# A nanobody on the helical face of a Fic protein

The surface we are concerned with is a helical face of a Fic family protein from Bacteroidota, where hydrophobic side chains lie among charged ones. The binder covering it was a 117-residue nanobody.

Here is the target sequence, which may be just one domain of the protein: MITLIQAEKIHNILIDSFGGTKGIRDQGGLMSALSRPFQTFEGSDLYITVIEKAAALIESLINKHPFIDGNKRTGYVLMRLLLLDNGRALFQVSNQPL

And here is the starting nanobody: DVQLVESGGGVVQPGGSLRLSCVASGYTAGIQLMGWYRQAPGKEREKVAHILTDTDLYYADSAKGRFTISRDESKNTVYLQMNSLRPEDTAAYYCRALNLRILEEYWGQGTLVTVSS

The two are predicted to dock like this:
Amino acid sequence: MITLIQAEKIHNILIDSFGGTKGIRDQGGLMSALSRPFQTFEGSDLYITVIEKAAALIESLINKHPFIDGNKRTGYVLMRLLLLDNGRALFQVSNQPL
Amino acid sequence: DVQLVESGGGVVQPGGSLRLSCVASGYTAGIQLMGWYRQAPGKEREKVAHILTDTDLYYADSAKGRFTISRDESKNTVYLQMNSLRPEDTAAYYCRALNLRILEEYWGQGTLVTVSS
Repeated sequence: MITLIQAEKIHNILIDSFGGTKGIRDQGGLMSALSRPFQTFEGSDLYITVIEKAAALIESLINKHPFIDGNKRTGYVLMRLLLLDNGRALFQVSNQPL
Repeated sequence: DVQLVESGGGVVQPGGSLRLSCVASGYTAGIQLMGWYRQAPGKEREKVAHILTDTDLYYADSAKGRFTISRDESKNTVYLQMNSLRPEDTAAYYCRALNLRILEEYWGQGTLVTVSS
């Protein structure tokens, strides 16, 4: 699950790279969008597959427009991260960067 | 770990062209943003171009209209086609990649571009 902190850091990086204004316009909307892939209805997951979850995430970010700028670009990046984050993370060892 | 290797630099006359390549190897799964920076002697390193997708690109004003960034994801390679080169394009050109899953930044060692008569 992508956290609020991760989403904000990614947004800042994308604004630094592509331009625009940093900031969260609607924090409640952002939190709602990040949690939407894991919502349930009548006790069952609303979005079952990782592809359905990823689609729900990006659609919600675009529609709620929670950042001042870069909502589509940030949504695309977060969608791809959700798709990557589908294995048994188990105890994923950090690949040691510099 | 991730290693970026640039190639394609060299010496060309004004008006000439060069194509830079940067191949990423190692753990590349979370690398979504790649781009090019340059640093001329005595100047700060500056952005040249970034690519997120084939349709989501950034060009600095100095590069727009003359340079084209592209990527072949199957080869983990980003390219910079540089046309109509000018002496002010003389710089070391560096590849940058960002793994946005783990928020890590990688830099290549650079490739020299010299534009002179």

Numbering runs sequentially along each chain, with no antibody scheme. All the structures and outcomes you will meet were predicted by computer, and none was measured.

On the target, Ile13, Phe18, Tyr76, Val77 and Leu81 offered hydrophobic surface, while Lys9, Arg73, Arg80 and Asp85 supplied charge. The nanobody's CDR2 loop lay over Phe18 and Tyr76, CDR1 reached Val77 and Arg80, and CDR3 stretched from Lys9 to Asp85. Salt bridges joined binder Asp56 to target Arg73, binder Glu73 to target Arg80, and binder Arg101 to target Asp85.

A script chose the changes, all in the nanobody. Each variant was built on, and compared with, the best design up to that point, which I will call the working design.

## L57T/I102R

We begin with L57T in CDR2 and I102R in CDR3, whose joint predicted effect was positive. Residue 57 only grazed target Phe18, as leucine or threonine, and residue 102 had no lasting contact either way. Elsewhere, binder Leu98 settled against target Ile13, and binder Arg71 was no longer near the like charge of target Arg80. Those adjustments may have helped, but neither change can be credited alone. Both entered the working design.

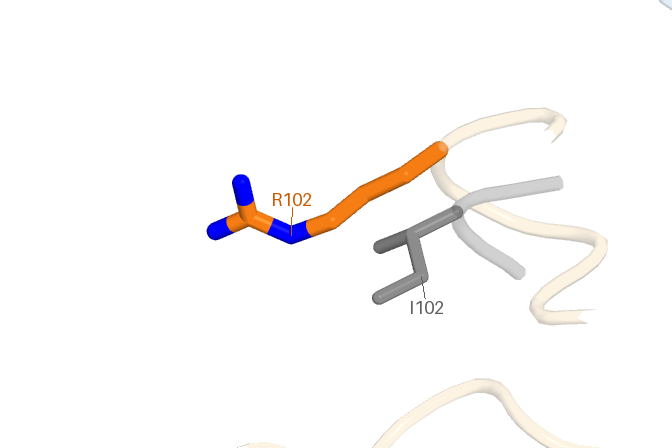
I102R, with no target residue close enough to draw; close-ups show old side chains in gray, new ones in orange and target residues in blue. Only one of the repeated predictions is pictured each time, with dashes for its possible hydrogen bonds; the description keeps to bonds found in a majority of the models.

## Q32L

The predicted effect of Q32L, in CDR1, was positive. Glutamine had rested against target Val77 and Arg80 and hydrogen-bonded to the Val77 backbone. Leucine gave up that bond, kept the packing and extended it to Leu81. This largely greasy patch may have had little need of a polar amide. The gain came even though binder Leu98 left target Ile13 and binder Arg101 drew near target Arg88. Leu32 was carried forward.

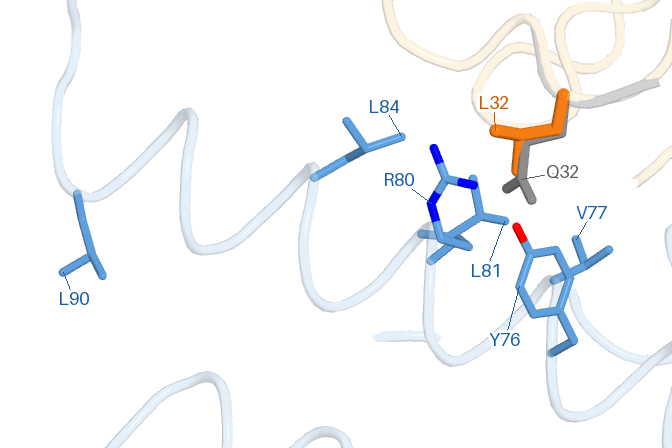
Q32L beside target Val77, Arg80 and Leu81.

## L103W

For L103W, in CDR3, the predicted effect was negative. Leucine had leaned on target Lys9, and the larger indole reached Ile10 and Ile13 as well. But look at the rest of the nanobody: it sat differently, binder Ile31 replaced Leu32 against target Arg80 and Leu81, and binder Glu73 lost its salt bridge. The extra bulk apparently bought local contact at a cost to the overall fit. Leu103 stayed.

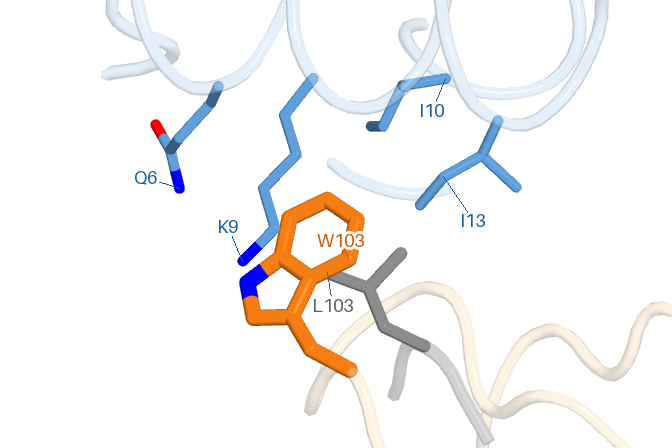
L103W near target Lys9, Ile10 and Ile13.

## L32I

Back in CDR1, L32I had a negative predicted effect. Isoleucine met target Val77, Arg80 and Leu81, just as leucine had. Binder Glu73 lost its salt bridge to Arg80, while binder Arg101 moved away from the repelling target Arg88. These contacts give no clear explanation, though branching next to the backbone may have suited the loop less well. The working design kept leucine.

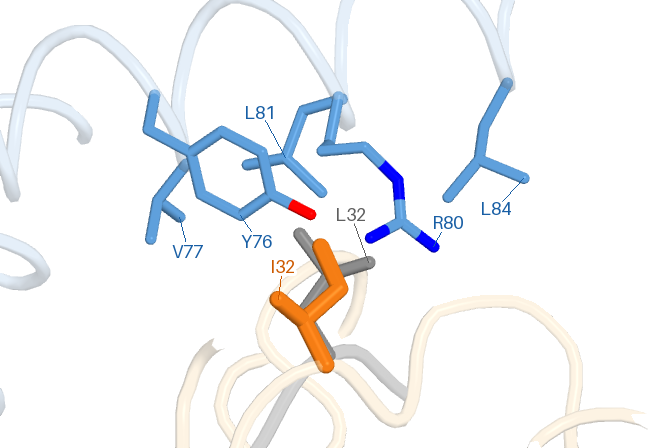
L32I against target Val77, Arg80 and Leu81.

## L52P/L103N

Combining L52P in CDR2 with L103N in CDR3 gave a strongly negative predicted effect. Leu52 had nestled among target Phe18, Arg73, Tyr76 and Val77, and Leu103 had touched Lys9. The variant could not be placed reliably on the target, so we have no new contacts to read. Proline restricts the backbone and asparagine removes hydrophobic surface; either could have contributed. Neither was kept.

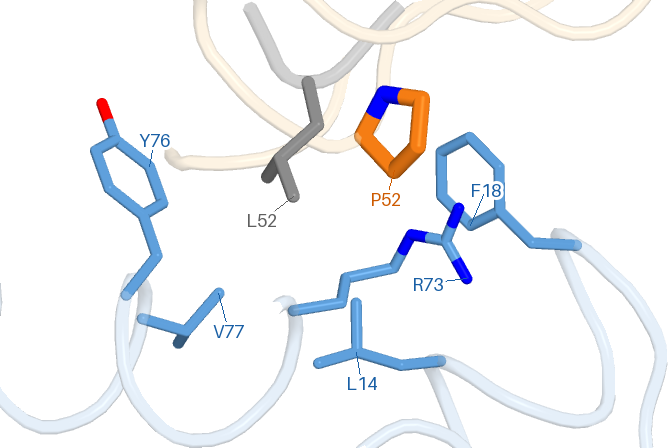
L52P, with the variant overlaid on the earlier design's pose, near target Phe18, Arg73, Tyr76 and Val77.

## L52V/T57F

The CDR2 pair L52V/T57F came out negative in the prediction. The shorter valine held on to target Phe18 but no longer reached Arg73, Tyr76 or Val77. Phenylalanine at 57, for all its size, brushed Phe18 as lightly as threonine had. New hydrogen bonds from binder Lys47 and Arg96 to target Ser17 apparently could not make up for the lost packing, and the pair was dropped.

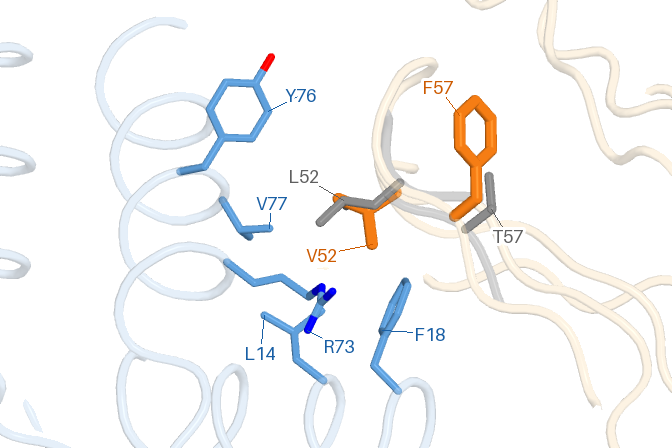
L52V/T57F with target Phe18, Arg73, Tyr76 and Val77.

## R101I

With R101I, in CDR3, the predicted effect was negative. Arginine had done two jobs, laying its hydrocarbon stem on target Leu81 and pairing its charge with Asp85. Isoleucine touched Leu81 and Leu84 and escaped the repulsion from Arg88, but it could not form the salt bridge. Binder Glu73 lost its own bridge too. The charge pairing seems to have been worth more than added grease, and Arg101 remained.

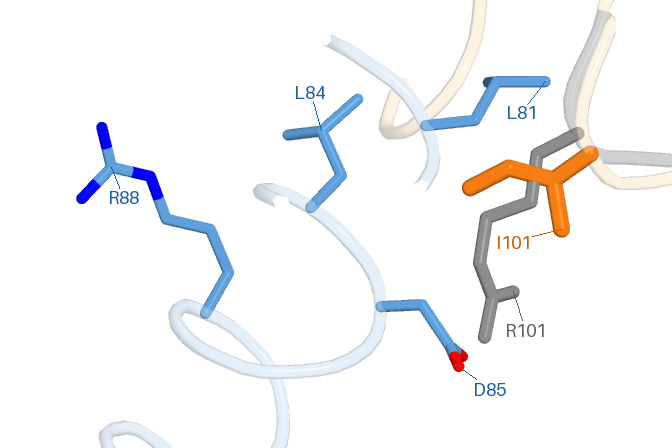
R101I among target Leu81, Leu84, Asp85 and Arg88.

## L52G

Removing a CDR2 side chain altogether, with L52G, had a negative predicted effect. Where leucine had filled the space between target Phe18, Arg73, Tyr76 and Val77, glycine scarcely met Phe18. Binder His50 and Asp56 picked up contact with that ring, but presumably left the space underfilled. The change was discarded.

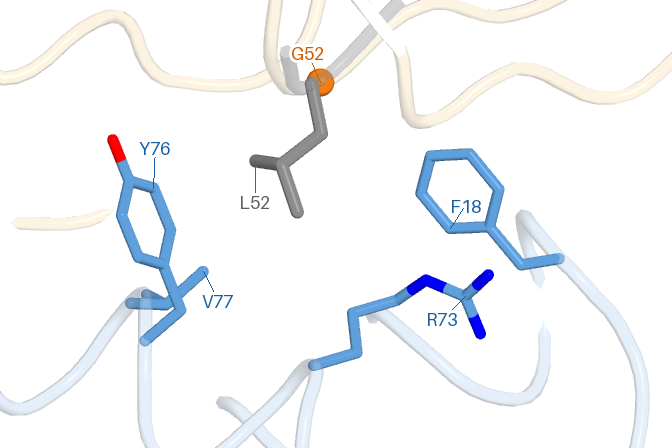
L52G facing target Phe18, Arg73, Tyr76 and Val77.

## L52V

Taken alone, L52V was negative in its predicted effect. Valine again kept only target Phe18 of leucine's partners. So the shortening was enough to do harm without T57F, even with binder Arg101 clear of target Arg88. Being hydrophobic did not suffice here; the side chain probably also needed reach. Leu52 stayed.

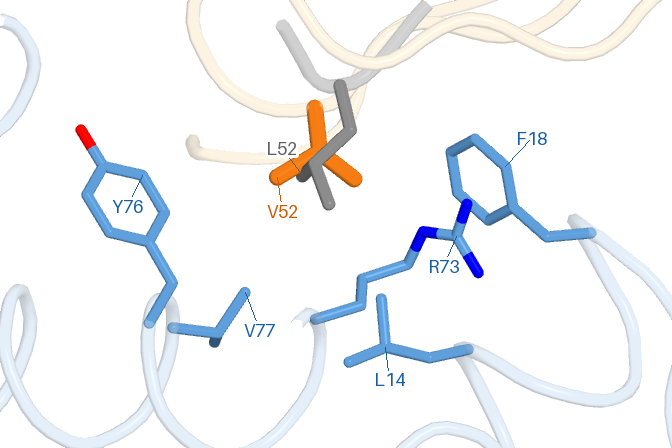
L52V alongside target Phe18, Arg73, Tyr76 and Val77.

## L32W

Next came L32W in CDR1, and its predicted effect was positive. Leucine had covered target Val77, Arg80 and Leu81, yet tryptophan made no persistent contact at all. Instead, binder Ile31 took over Arg80 and Leu81, and binder Leu98 returned to target Ile13, while the salt bridge from binder Glu73 disappeared. Tryptophan may have acted indirectly, by arranging the loops, although the contacts do not establish that. Trp32 joined the working design.

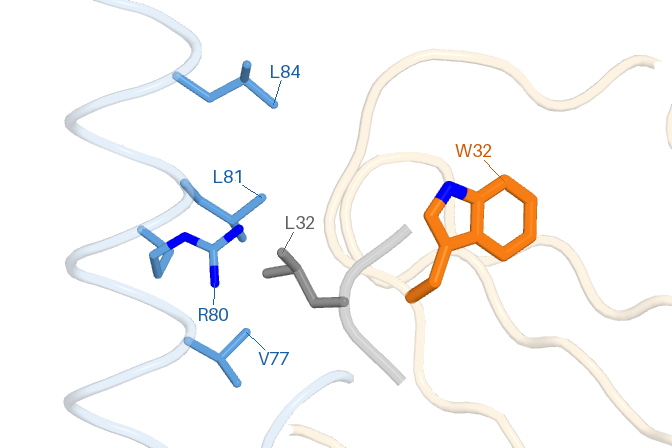
L32W with target Val77, Arg80, Leu81 and Leu84.

## L100K

In CDR3, L100K produced a strongly negative predicted effect. Leucine had bridged target Ile13 and Val77, and with lysine the prediction found no dependable way to dock the nanobody. Burying a charge between hydrophobic side chains is costly, which is a likely reason. Leu100 was retained.

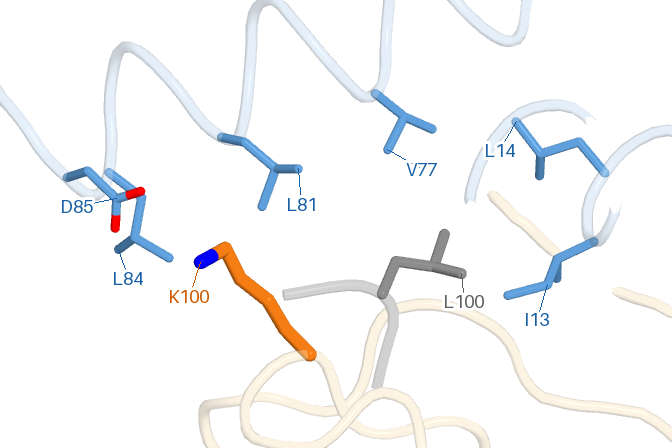
L100K, with the variant superimposed on the earlier design's pose, near target Ile13, Leu14, Val77 and Leu81.

## D54N/R101L

When D54N in CDR2 accompanied R101L in CDR3, the predicted effect was strongly negative. Residue 54 had no regular target partner before or after. In the working design, Arg101 now lay across target Leu81 and Leu84 as well as pairing with Asp85, and leucine kept only Leu81. That was the visible loss, but this variant alone could not apportion the blame. Both changes were set aside.

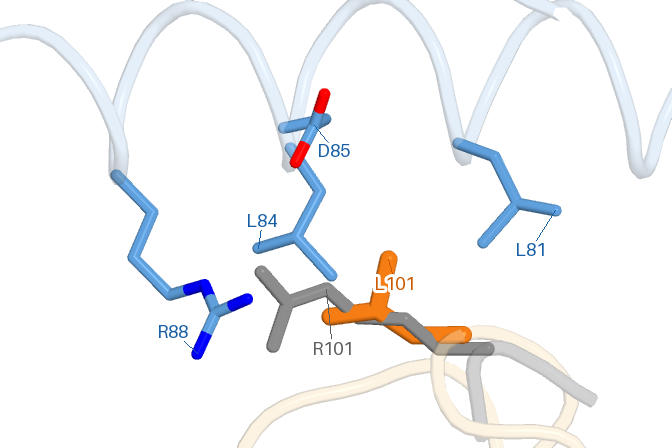
R101L, from the D54N/R101L variant, near target Leu81, Leu84, Asp85 and Arg88.

## R101L

By itself, R101L had a negative predicted effect, less severe than the pair's. Leucine again touched target Leu81 while giving up Leu84 and the Asp85 salt bridge. Like isoleucine, it removed the repulsion from Arg88 and still fared worse than arginine, which points to the bridge as their shared deficit. Arg101 was kept.

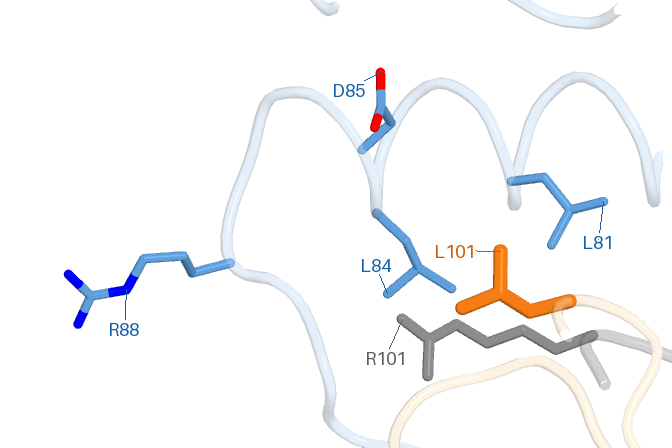
R101L beside target Leu81, Leu84, Asp85 and Arg88.

## D54N

The other half of that pair, D54N, was essentially neutral in the prediction. Neither aspartate nor asparagine engaged the target consistently, although the nanobody's placement moved. Notice that a change with little effect alone had deepened the loss from R101L, for reasons the contacts do not reveal. The working design kept Asp54.

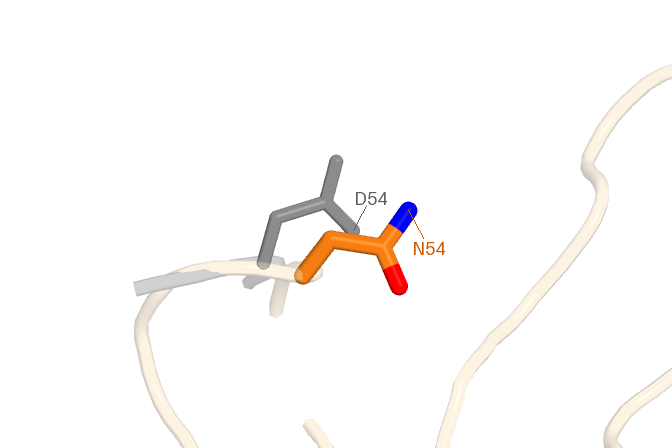
D54N, with no target residue near enough to be drawn.

## W32L/R101L

The predicted effect of W32L/R101L, spanning CDR1 and CDR3, was strongly negative. Leu101 again held only target Leu81, without the Asp85 bridge. Residue 32 stayed off the target as either amino acid, and binder Ile31 gained contact with target Leu84. Because this was a larger setback than R101L alone, it supports the idea that Trp32 contributed something beyond direct contact. Neither change went forward.

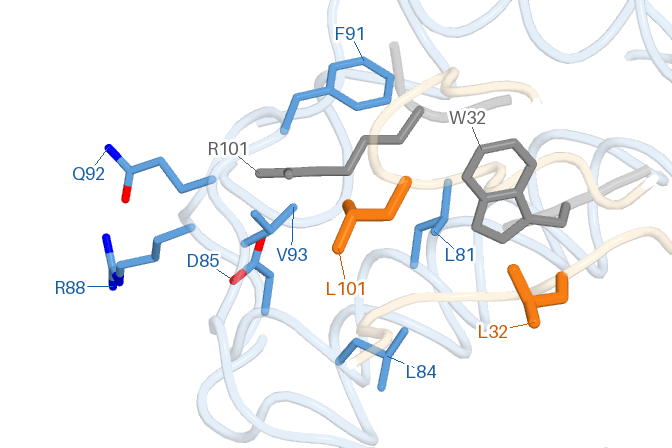
W32L/R101L with target Leu81, Leu84, Asp85 and Arg88 among the residues drawn.

## R96F

At the base of CDR3, R96F gave a negative predicted effect. Arginine had just skimmed target Ser17, and phenylalanine found no stable partner. Binder Leu33 gained contact with Ser17, and binder Lys47 hydrogen-bonded to its backbone. These contacts do not account for the decline; perhaps arginine helped support the loop. Arg96 stayed.

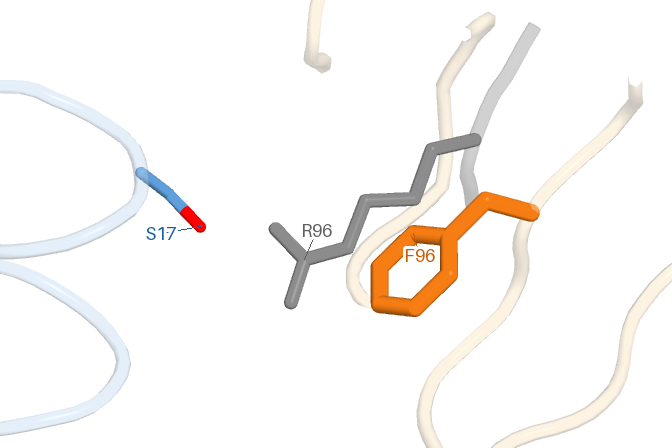
R96F near target Ser17.

## T57R/L100S

For T57R in CDR2 together with L100S in CDR3, the predicted effect was strongly negative. Arg57 remained at the fringe of target Phe18, as threonine had. The small, polar serine lost leucine's hold on Ile13 and Val77 and only brushed Leu81. The nanobody repositioned, with its Trp32 moving onto target Ile13, Leu14 and Val77. Meanwhile binder Ile31 left target Arg80 and Leu81, and binder Leu52 left Val77. Losing Leu100 is the likelier cause, given L100K, but serine was never tested alone. The pair was not adopted.

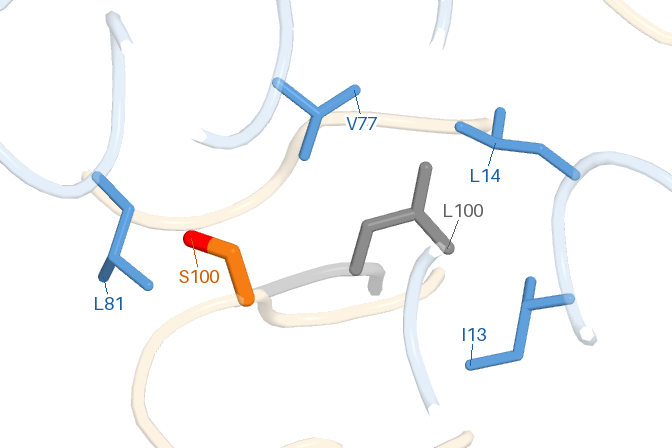
L100S, from the T57R/L100S variant, near target Ile13, Leu14, Val77 and Leu81.

## L52K

Returning to CDR2, L52K had a strongly negative predicted effect. Leucine's fit among target Phe18, Arg73, Tyr76 and Val77 gave way to a complex too uncertain to interpret. Lysine had the length, but it would have brought a positive charge into a hydrophobic hollow beside Arg73, a plausible source of trouble. Leucine remained.

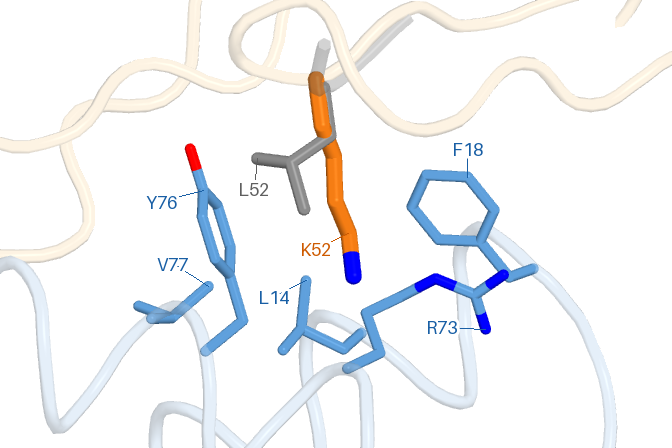
L52K, with the variant laid over the earlier design's pose, near target Phe18, Arg73, Tyr76 and Val77.

## L52F

With L52F, the predicted effect was negative. Phenylalanine preserved contact with target Phe18, Tyr76 and Val77 but lost Arg73, and neighboring binder Thr53 came off Tyr76. Farther away, binder Tyr27 met target Pro97, and binder Arg71 met target Leu98. The flat, rigid ring probably matched the hollow less well than leucine, so the working design stood.

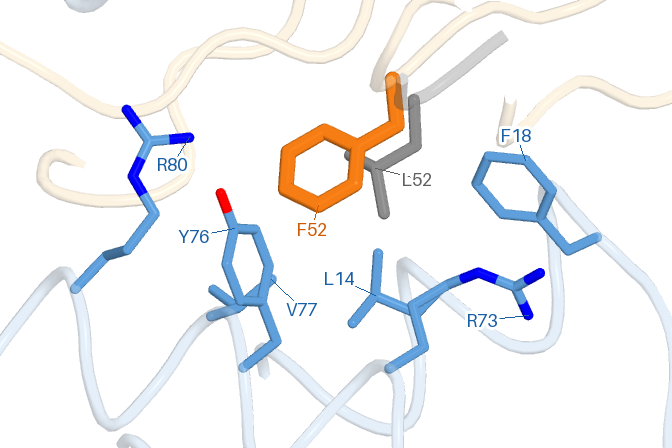
L52F among target Phe18, Arg73, Tyr76 and Val77.

## The resulting design

The best design overall was the one reached with L32W, carrying Q32W/L57T/I102R relative to the start. It was predicted to be far better than the starting nanobody, with a confidently modelled interface. Curiously, none of its changed residues made a firm contact with the target.

Here is its sequence: DVQLVESGGGVVQPGGSLRLSCVASGYTAGIWLMGWYRQAPGKEREKVAHILTDTDTYYADSAKGRFTISRDESKNTVYLQMNSLRPEDTAAYYCRALNLRRLEEYWGQGTLVTVSS

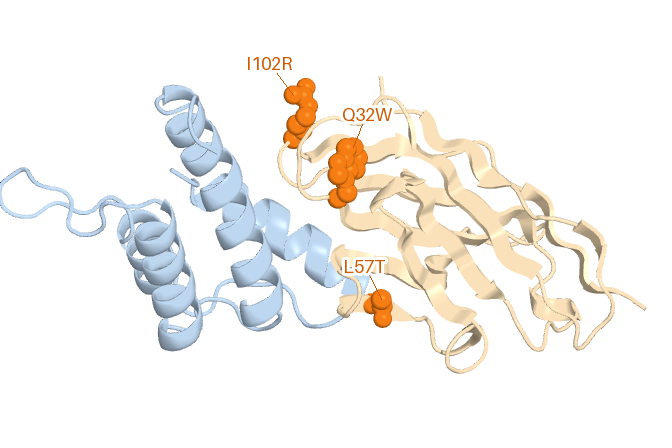
The whole final complex, with the target in pale blue, the binder in pale orange and side chains that differ from the start as orange spheres.

## What this target wants from a binder

So what did the predictions favor? Above all, they favored well-fitted hydrophobic side chains at binder positions 52 and 100. Leu52 sat among target Phe18, Arg73, Tyr76 and Val77, and smaller, aromatic and charged replacements all fared worse. Leu100 spanned target Ile13 and Val77, and both variants that made it polar or charged fell sharply. At 101 they favored arginine, which could lie across target Leu81 and Leu84 while pairing with Asp85.

Around that core, binder Ile31 covered target Arg80 and Leu81, Leu33 and Tyr58 met Phe18, Thr53 met Tyr76, and Leu98 met Ile13. Binder Asp56 paired with target Arg73, while Lys47 and His50 hydrogen-bonded to the target backbone at Asp16 and Ser17. These positions were never varied, so their preferences remain open.

The predictions also favored tryptophan at binder position 32, probably for an indirect role, leucine over tryptophan at 103, and arginine over phenylalanine at 96. They argued against putting charge into the hydrophobic center, trading the Asp85 salt bridge for grease, and assuming that a bigger side chain with more contacts makes a better design.